Interviewer: The target is an NlpC/P60 domain-containing protein from Oceanospirillales: MRTILLLTSLLLLTGCFSSNRQVSQPLMPAPTVVGLQGDIRLLLEQQYQTWAGTPYRLGGADKRGVDCSALVQSIFTEAFDVQLPRTTSEQVAMGDVVARQALQPLDLVFFHTGPTQHVGIYLGQGEFLHASTSRGVIISKLDNPYWKRNFWTARRPVNPLQIASL

The starting minibinder is: MSKEFKEIMKKMKYLPEIDDEEVIDILVRQAGLSMEEAMKIAAKVGGNPEKFVEAMKEVYSKLSPEKKERLVKKLEKVYEEYKKMQQ

The two are predicted to dock like this:
Amino acid sequence: MRTILLLTSLLLLTGCFSSNRQVSQPLMPAPTVVGLQGDIRLLLEQQYQTWAGTPYRLGGADKRGVDCSALVQSIFTEAFDVQLPRTTSEQVAMGDVVARQALQPLDLVFFHTGPTQHVGIYLGQGEFLHASTSRGVIISKLDNPYWKRNFWTARRPVNPLQIASL
Amino acid sequence: MSKEFKEIMKKMKYLPEIDDEEVIDILVRQAGLSMEEAMKIAAKVGGNPEKFVEAMKEVYSKLSPEKKERLVKKLEKVYEEYKKMQQ
């Protein structure tokens, strides 16, 4: 802010050695960006609290039973006002591919679980929210040997800045 | 039970919680159970290593010799992966 103001004045004046070099990127992560990711994680944790204890049910889409992609769809609608498609195979095509080391809260993480496909919502800190087939809605860790071995891809269906602008 | 199976069961009893999806994967892909059967067993195991060992012993006793060998090899790989996570 002050640097940008000085650069604006200094772009018109020659008194400071602040260049018109783009300092915007070296100031990342800005407090706003970090706060936004924390806010997204908080909303996801709140969604977990409302869904916790819901058993897994293939084809299910409510609190009596839910499958992996329906949970994702429901959370995106309820907490973020974003419509995702119903199935895992449709969801895996949404948005840009995300490298595992670039995961941010709200990214989708996809796995091959035997012959089937599985999806969860990344929370940050190596954790993801999903409907486990035997334990229902839980939070699991990407570094667990099972999930690490079976990781397929990750997607960013919406940019977090788009969420902040809605 | 083979010597190798008994040895891996002793080791796995001391692991931390084994993910329920891991249990299902082992049962379906190595032991040939249906998804429905595997899900019921995994729910009973509930991540508990002692119940996991009990389930594996029961399943192992019903397997063909070829499936017994594959199960042991899979269990050894799973053990080594979970052991590394603790280090």
């Amino acid at each position: 802010m002050r640097t940008i103001l000085l650069l604006t004045s200094l772009l018109l004046l020659t008194g400071c050695f602040s260049s018109n070099r783009q300092v915007s990127q070296p100031l990342m992560p800005a407090p706003t960006v970090v706060g936004l990711q924390g806010d997204i994680r908080l909303l996801l944790e709140q969604q977990y609290q409302t869904w916790a204890g819901t058993p897994y049910r293939l084809g299910g889409a409510d609190k009596r039973g839910v499958d992996c992609s329906a949970l994702v769809q429901s959370i995106f609608t309820e907490a973020f006002d974003v419509q995702l498609p119903r199935t895992t195979s449709e969801q895996v095509a949404m948005g840009d591919v995300v490298a595992r080391q670039a995961l941010q809260p709200l990214d989708l993480v996809f796995f091959h679980t035997g012959p089937t496909q599985h999806v969860g919502i990344y929370l940050g800190q190596g954790e993801f929210l999903h409907a486990s087939t035997s334990r229902g809605v839980i939070i699991s860790k990407l570094d667990n040997p099972y999930w690490k071995r079976n990781f397929w891809t990750a997607r960013r269906p919406v940019n977090p800045l788009q969420i902040a602008s809605l | 039970m083979s010597k190798e199976f008994k040895e891996i069961m002793k080791k796995m009893k001391y692991l931390p919680e084994i993910d329920d999806e891991e249990v299902i994967d082992i049962l379906v892909r190595q032991a040939g159970l249906s998804m429905e059967e595997a899900m019921k067993i995994a729910a009973k195991v509930g991540g508990n290593p002692e119940k996991f060992v009990e389930a594996m012993k029961e399943v192992y006793s019903k397997l063909s010799p070829e499936k017994k060998e594959r199960l042991v090899k899979k269990l050894e790989k799973v053990y080594e992966e979970y052991k590394k996570m603790q280090q």

All structures and effects on binding are computed estimates, untested by experiment.

Suppose D20R/I24F were present. Would the design become a poorer binder?

Designer: No, it is predicted to be about as good as before. In binder helix 2, Arg20 trades aspartate's hydrogen bonds to target Ser132 and Ser134 for one to the Ser134 backbone, and brings positive charge near target Arg135. Phe24 rests against target Thr133 and Ser134, which isoleucine only grazes. Gains and losses may cancel, and the starting sequence remains the working design.

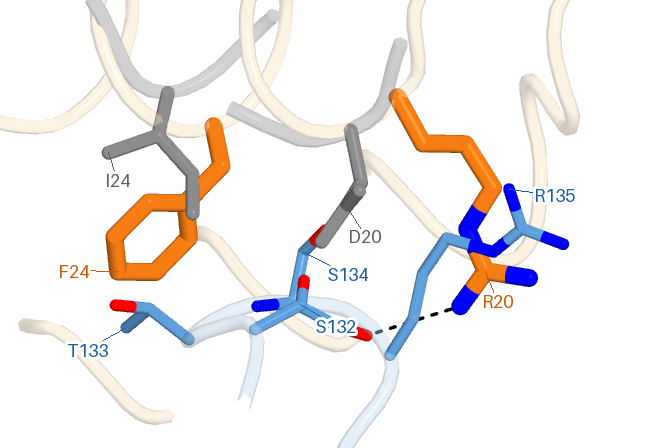
D20R/I24F beside target Ser132 to Arg135, with old side chains gray, new ones orange and target residues blue. Throughout, dashed lines are the polar contacts of just the one model drawn; the discussion ignores those that don't recur across predictions.

Interviewer: After E81F/Y82L, how well does it bind?

Designer: Probably far less well. In binder helix 5, Glu81 forms a salt bridge with target Arg149, while Tyr82 hydrogen-bonds to target Asn144 and leans on Pro145. Neither new side chain can make those polar links, which may explain the drop, but the variant has no reliable placement on the target. Both replacements are discarded.

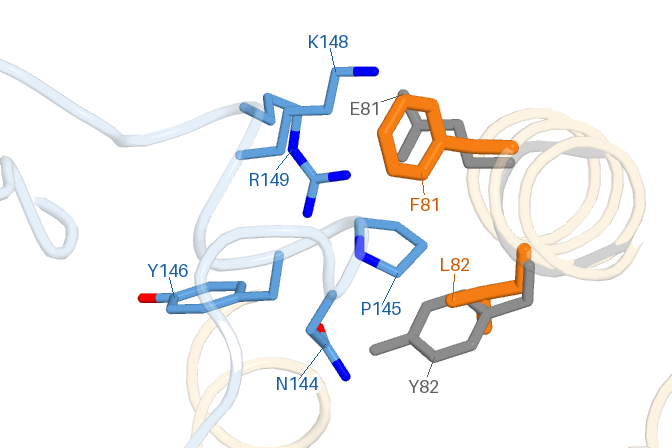
E81F/Y82L laid onto the earlier design's pose, near target Asn144, Pro145 and Arg149.

Interviewer: If the binder carried E22L/Y82F, would binding get stronger?

Designer: No, it is predicted to weaken greatly, so the pair is dropped. Leu22 in helix 2 lacks the charge that pairs glutamate with target Arg149, and Phe82 keeps the ring but loses tyrosine's hydroxyl. Either loss could matter, though the modelled complex is too uncertain to show new contacts.

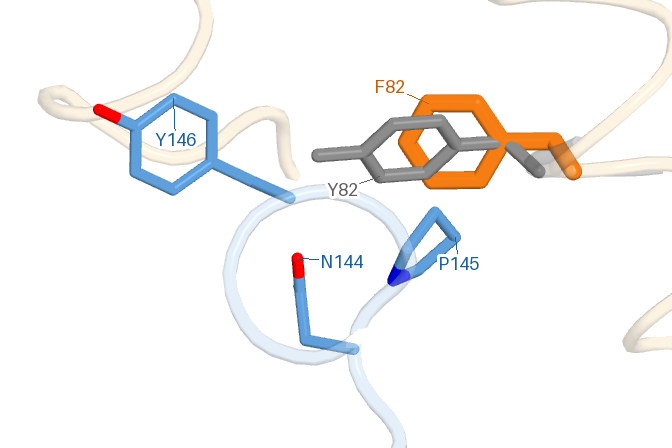
Y82F overlaid on the earlier design's pose, beside target Asn144, Pro145 and Tyr146.

Interviewer: Suppose it had R29A/Y82R. Would it be a poorer binder?

Designer: Yes, a much poorer one in the prediction. Binder Arg29, in helix 2, only brushes target Gly114, so disturbing Tyr82's fit against target Asn144 and Pro145 seems the likelier cause. This round yields no dependable bound structure to check that against, and the working design stands.

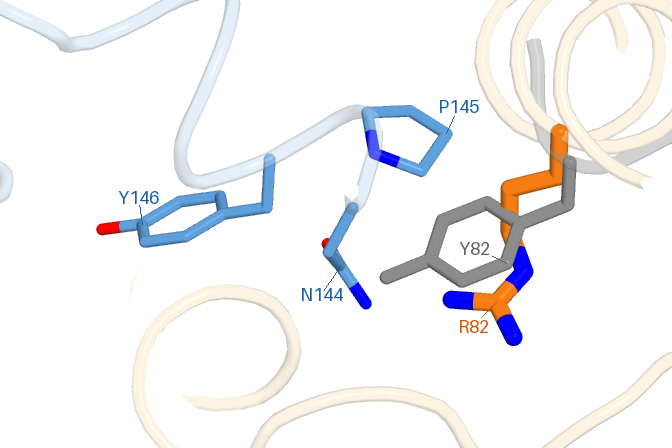
Y82R with target Asn144, Pro145 and Tyr146.

Interviewer: How well does it bind after E21Y/A43K?

Designer: Probably far better. Tyr21 in binder helix 2 preserves glutamate's hydrogen bonds to target Thr133 and its packing against Thr133, Tyr146 and Trp147, while also reaching Thr113 and Ser132. A ring tipped with a hydroxyl plausibly suits this partly aromatic, partly polar patch. In binder helix 3, Lys43 settles against target Ser134, which alanine hardly reaches, and Met39 now meets target Thr133, although binder Glu81 loses its packing with target Arg149. Both replacements enter the working design and share the credit.

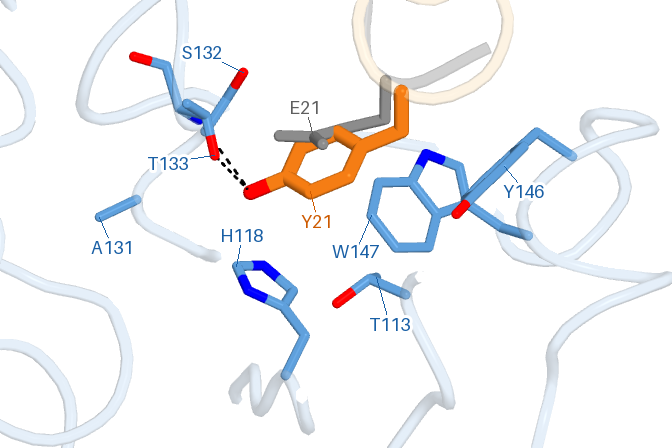
E21Y among target Thr113, Ser132, Thr133, Tyr146 and Trp147.

Interviewer: Would adding M39W/E81R strengthen binding?

Designer: No, predicted binding weakens instead. Binder Trp39 keeps methionine's contact with target Thr133 and adds a hydrogen bond to its backbone. Arg81, however, turns a salt bridge with target Arg149 into a meeting of positive charges. That repulsion may outweigh the added bond, and neither replacement stays.

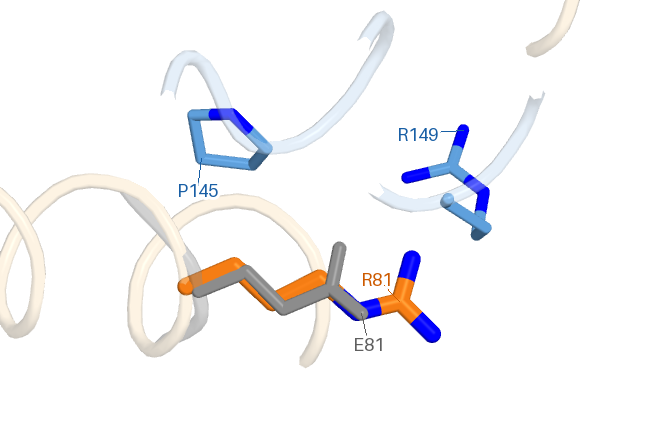
E81R next to target Pro145 and Arg149.

Interviewer: Suppose K6E/M85A were present. Would that make a poorer binder?

Designer: No, a better one is predicted, and both join the working design. Binder position 6, in helix 1, has no lasting target contact as lysine or glutamate. In helix 5, Ala85 retains methionine's contact with target Pro145 but gives up Asp143. These contacts don't explain the gain.

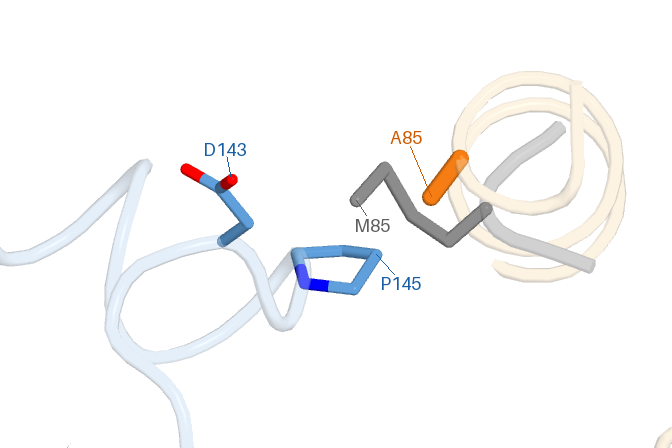
M85A beside target Asp143 and Pro145.

Interviewer: After Y21V/E81D, how does it bind?

Designer: Probably much less well, so neither is kept. The small Val21 still meets target Tyr146 and Trp147 but loses Thr113, Ser132 and Thr133, including the backbone hydrogen bond. Asp81 holds the salt bridge to target Arg149 but lacks the contact Glu81 makes with Pro145 in the working design. Binder Tyr82 also loses its bond to target Asn144. Shortening both side chains seems to loosen both patches.

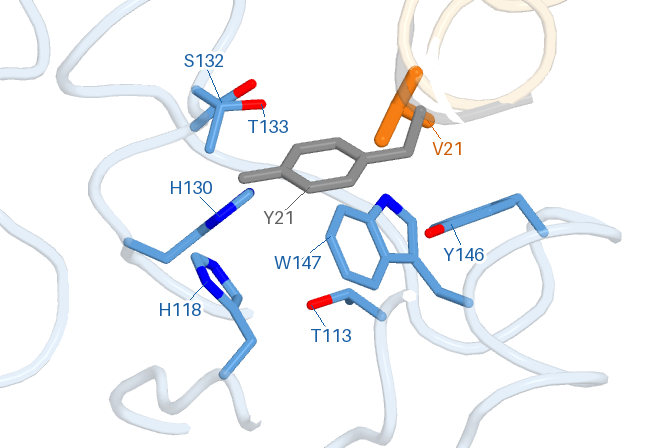
Y21V among target Thr113, Ser132, Thr133, Tyr146 and Trp147.

Interviewer: If it carried A42V/A85E, would binding get stronger?

Designer: No, computed binding stays about the same. Val42 in helix 3, like alanine, just skims target Ser134. Glu85 stays against target Pro145 and adds a salt bridge to Lys148. Binder Glu17 gains a backbone hydrogen bond with target Asn144, and binder Asp20 gains a salt bridge to target Arg135 while losing its bond to Ser132. Charge pairs must compete with water, which may be why they add so little here. The working design is unchanged.

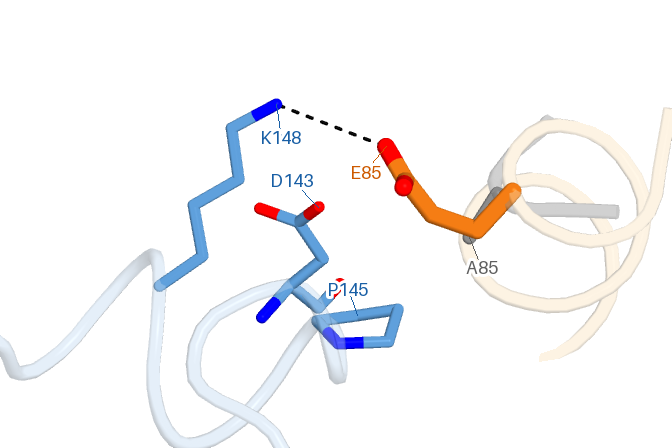
A85E near target Asp143, Pro145 and Lys148.

Interviewer: Suppose the replacements were Y21H/Y82I. Would binding suffer?

Designer: Yes, it is expected to suffer greatly, and both are set aside. His21 keeps most of tyrosine's contacts and hydrogen-bonds to target Thr133, but misses Thr113. Ile82 loses the bond to target Asn144 and scarcely reaches Pro145. New packing by binder Ile24 and Asp25 apparently cannot compensate. Position 82 looks more disrupted, though its effect isn't isolated.

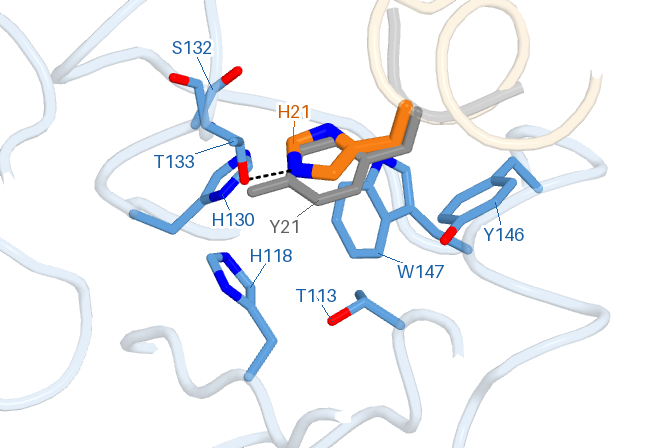
Y21H with target Thr113, Ser132, Thr133, Tyr146 and Trp147.

Interviewer: How well does it bind with D19W/E22D?

Designer: Probably far less well. Asp19, in a binder loop, hydrogen-bonds to target Trp147 and lies against it, while Glu22 rests on target Tyr146 and pairs with Arg149. Tryptophan might crowd the first site and the shorter aspartate fall short at the second, but that is conjecture because the variant's position on the target is uncertain. Neither goes forward.

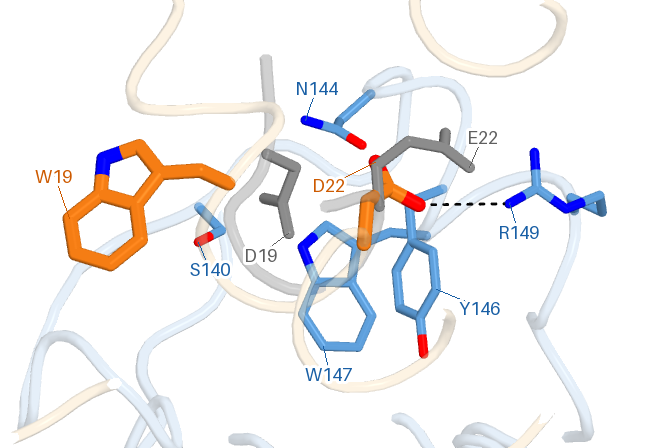
D19W/E22D near target Asn144, Tyr146, Trp147 and Arg149.

Interviewer: Would E22Q/A85L make binding stronger?

Designer: No, predicted binding falls sharply, and the pair is left out. Gln22 still lies on target Tyr146, but offers Arg149 a hydrogen bond in place of a salt bridge. Leu85 keeps target Pro145 and adds Asp143, as methionine does at that position. The lost charge is a plausible cause, although a bulky nonpolar residue at binder position 85 could contribute.

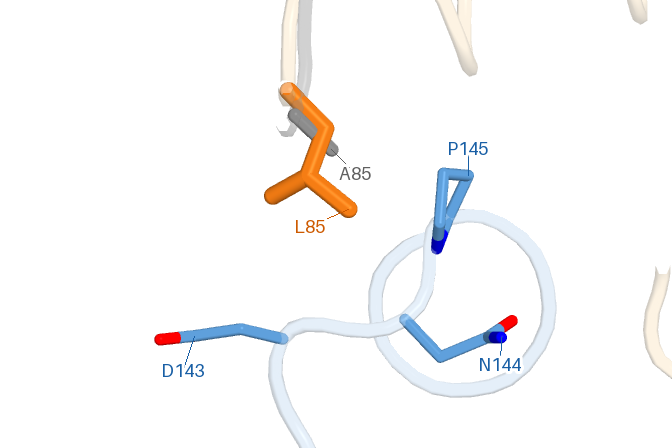
A85L beside target Asp143, Asn144 and Pro145.

Interviewer: Suppose D19A/Y21E were present. Would it be a poorer binder?

Designer: Yes, a poorer one by prediction. Ala19 loses aspartate's hold on target Trp147 and touches Tyr146 instead. Returning to Glu21 gives hydrogen bonds to target Ser132 and the Thr133 backbone, but packing shrinks to Tyr146 and Trp147. Binder Glu17 and Asp20 gain salt bridges to target Arg135, perhaps softening the loss. The working design keeps Asp19 and Tyr21.

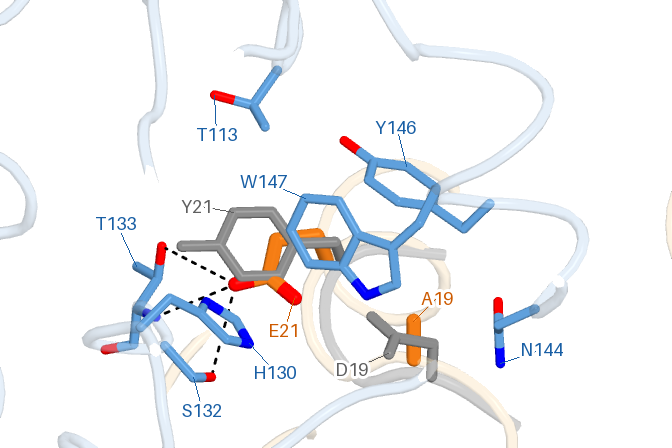
D19A/Y21E among target Thr113, Ser132, Thr133, Tyr146 and Trp147.

Interviewer: After K43I/E81P, how well does it bind?

Designer: Probably much less well. Ile43 sits against target Ser134, which Lys43 only grazes in the current working design. Pro81 still touches target Pro145 but forfeits the salt bridge to Arg149. Binder Tyr82 also lets go of target Asn144, and binder Ala85 of target Pro145, suggesting that proline, which lacks a backbone amide hydrogen, distorts helix 5. Neither replacement is retained.

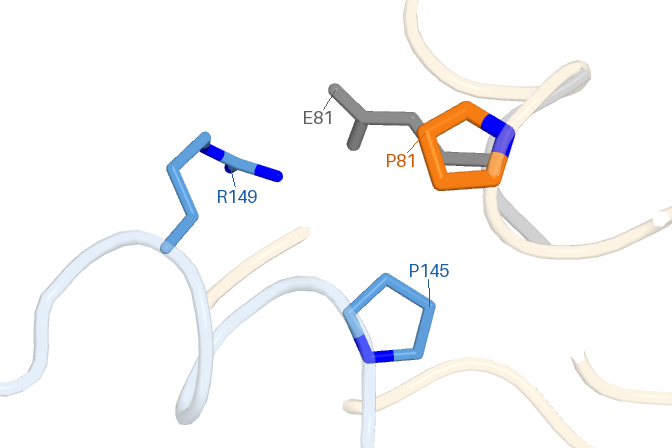
E81P next to target Pro145 and Arg149.

Interviewer: If the binder carried D20Y/Y82V, would binding get stronger?

Designer: No, it is predicted to become far weaker, so the pair is rejected. Tyr20 may be too large to reproduce aspartate's hydrogen bonds to target Ser132 and Ser134, while Val82 lacks the ring and hydroxyl that tyrosine presents near target Asn144 and Pro145. With no trustworthy bound arrangement, the cause remains open.

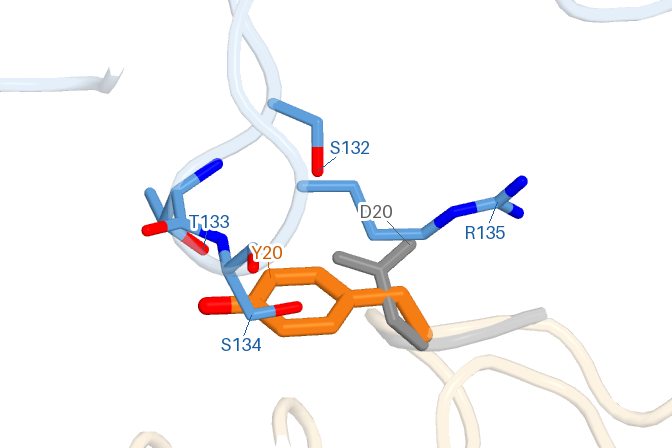
D20Y laid onto the earlier design's pose, beside target Ser132 to Arg135.

Interviewer: Which design comes out best overall?

Designer: The one carrying K6E/E21Y/A43K/M85A, predicted to bind far better than the start, with a confidently modelled interface: MSKEFEEIMKKMKYLPEIDDYEVIDILVRQAGLSMEEAMKIAKKVGGNPEKFVEAMKEVYSKLSPEKKERLVKKLEKVYEEYKKAQQ

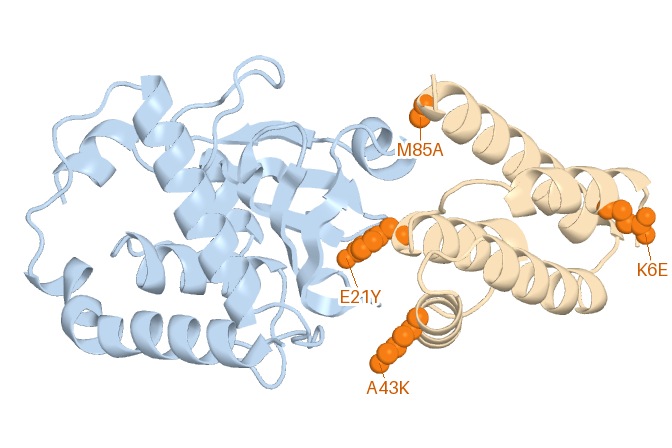
The whole final complex, with the target pale blue, the binder pale orange and the K6E/E21Y/A43K/M85A side chains as orange spheres.

Interviewer: What does this target want from a binder?

Designer: The predictions favor covering two target stretches, Ser132 to Arg135 and Asn144 to Arg149. Tyrosine at binder position 21 spans them, combining broad packing with a hydrogen bond to the target's Thr133 backbone. Beside it, short hydrogen-bond acceptors appear suitable: binder Asp19 for target Trp147, and binder Asp20 for the two target serines. Glutamates at binder positions 22 and 81 supply charge and reach toward target Arg149. Binder Tyr82 engages target Asn144 and Pro145, binder Met39 rests on target Thr133, and binder position 85 accepts alanine or glutamate.

The predictions disfavor shortening or neutralizing the glutamates at 22 and 81, putting arginine or proline at 81, and shrinking Tyr21. Every variant lacking Tyr82 is predicted to bind far worse, even with phenylalanine there. Since all replacements come in pairs, these preferences for single positions remain inferences.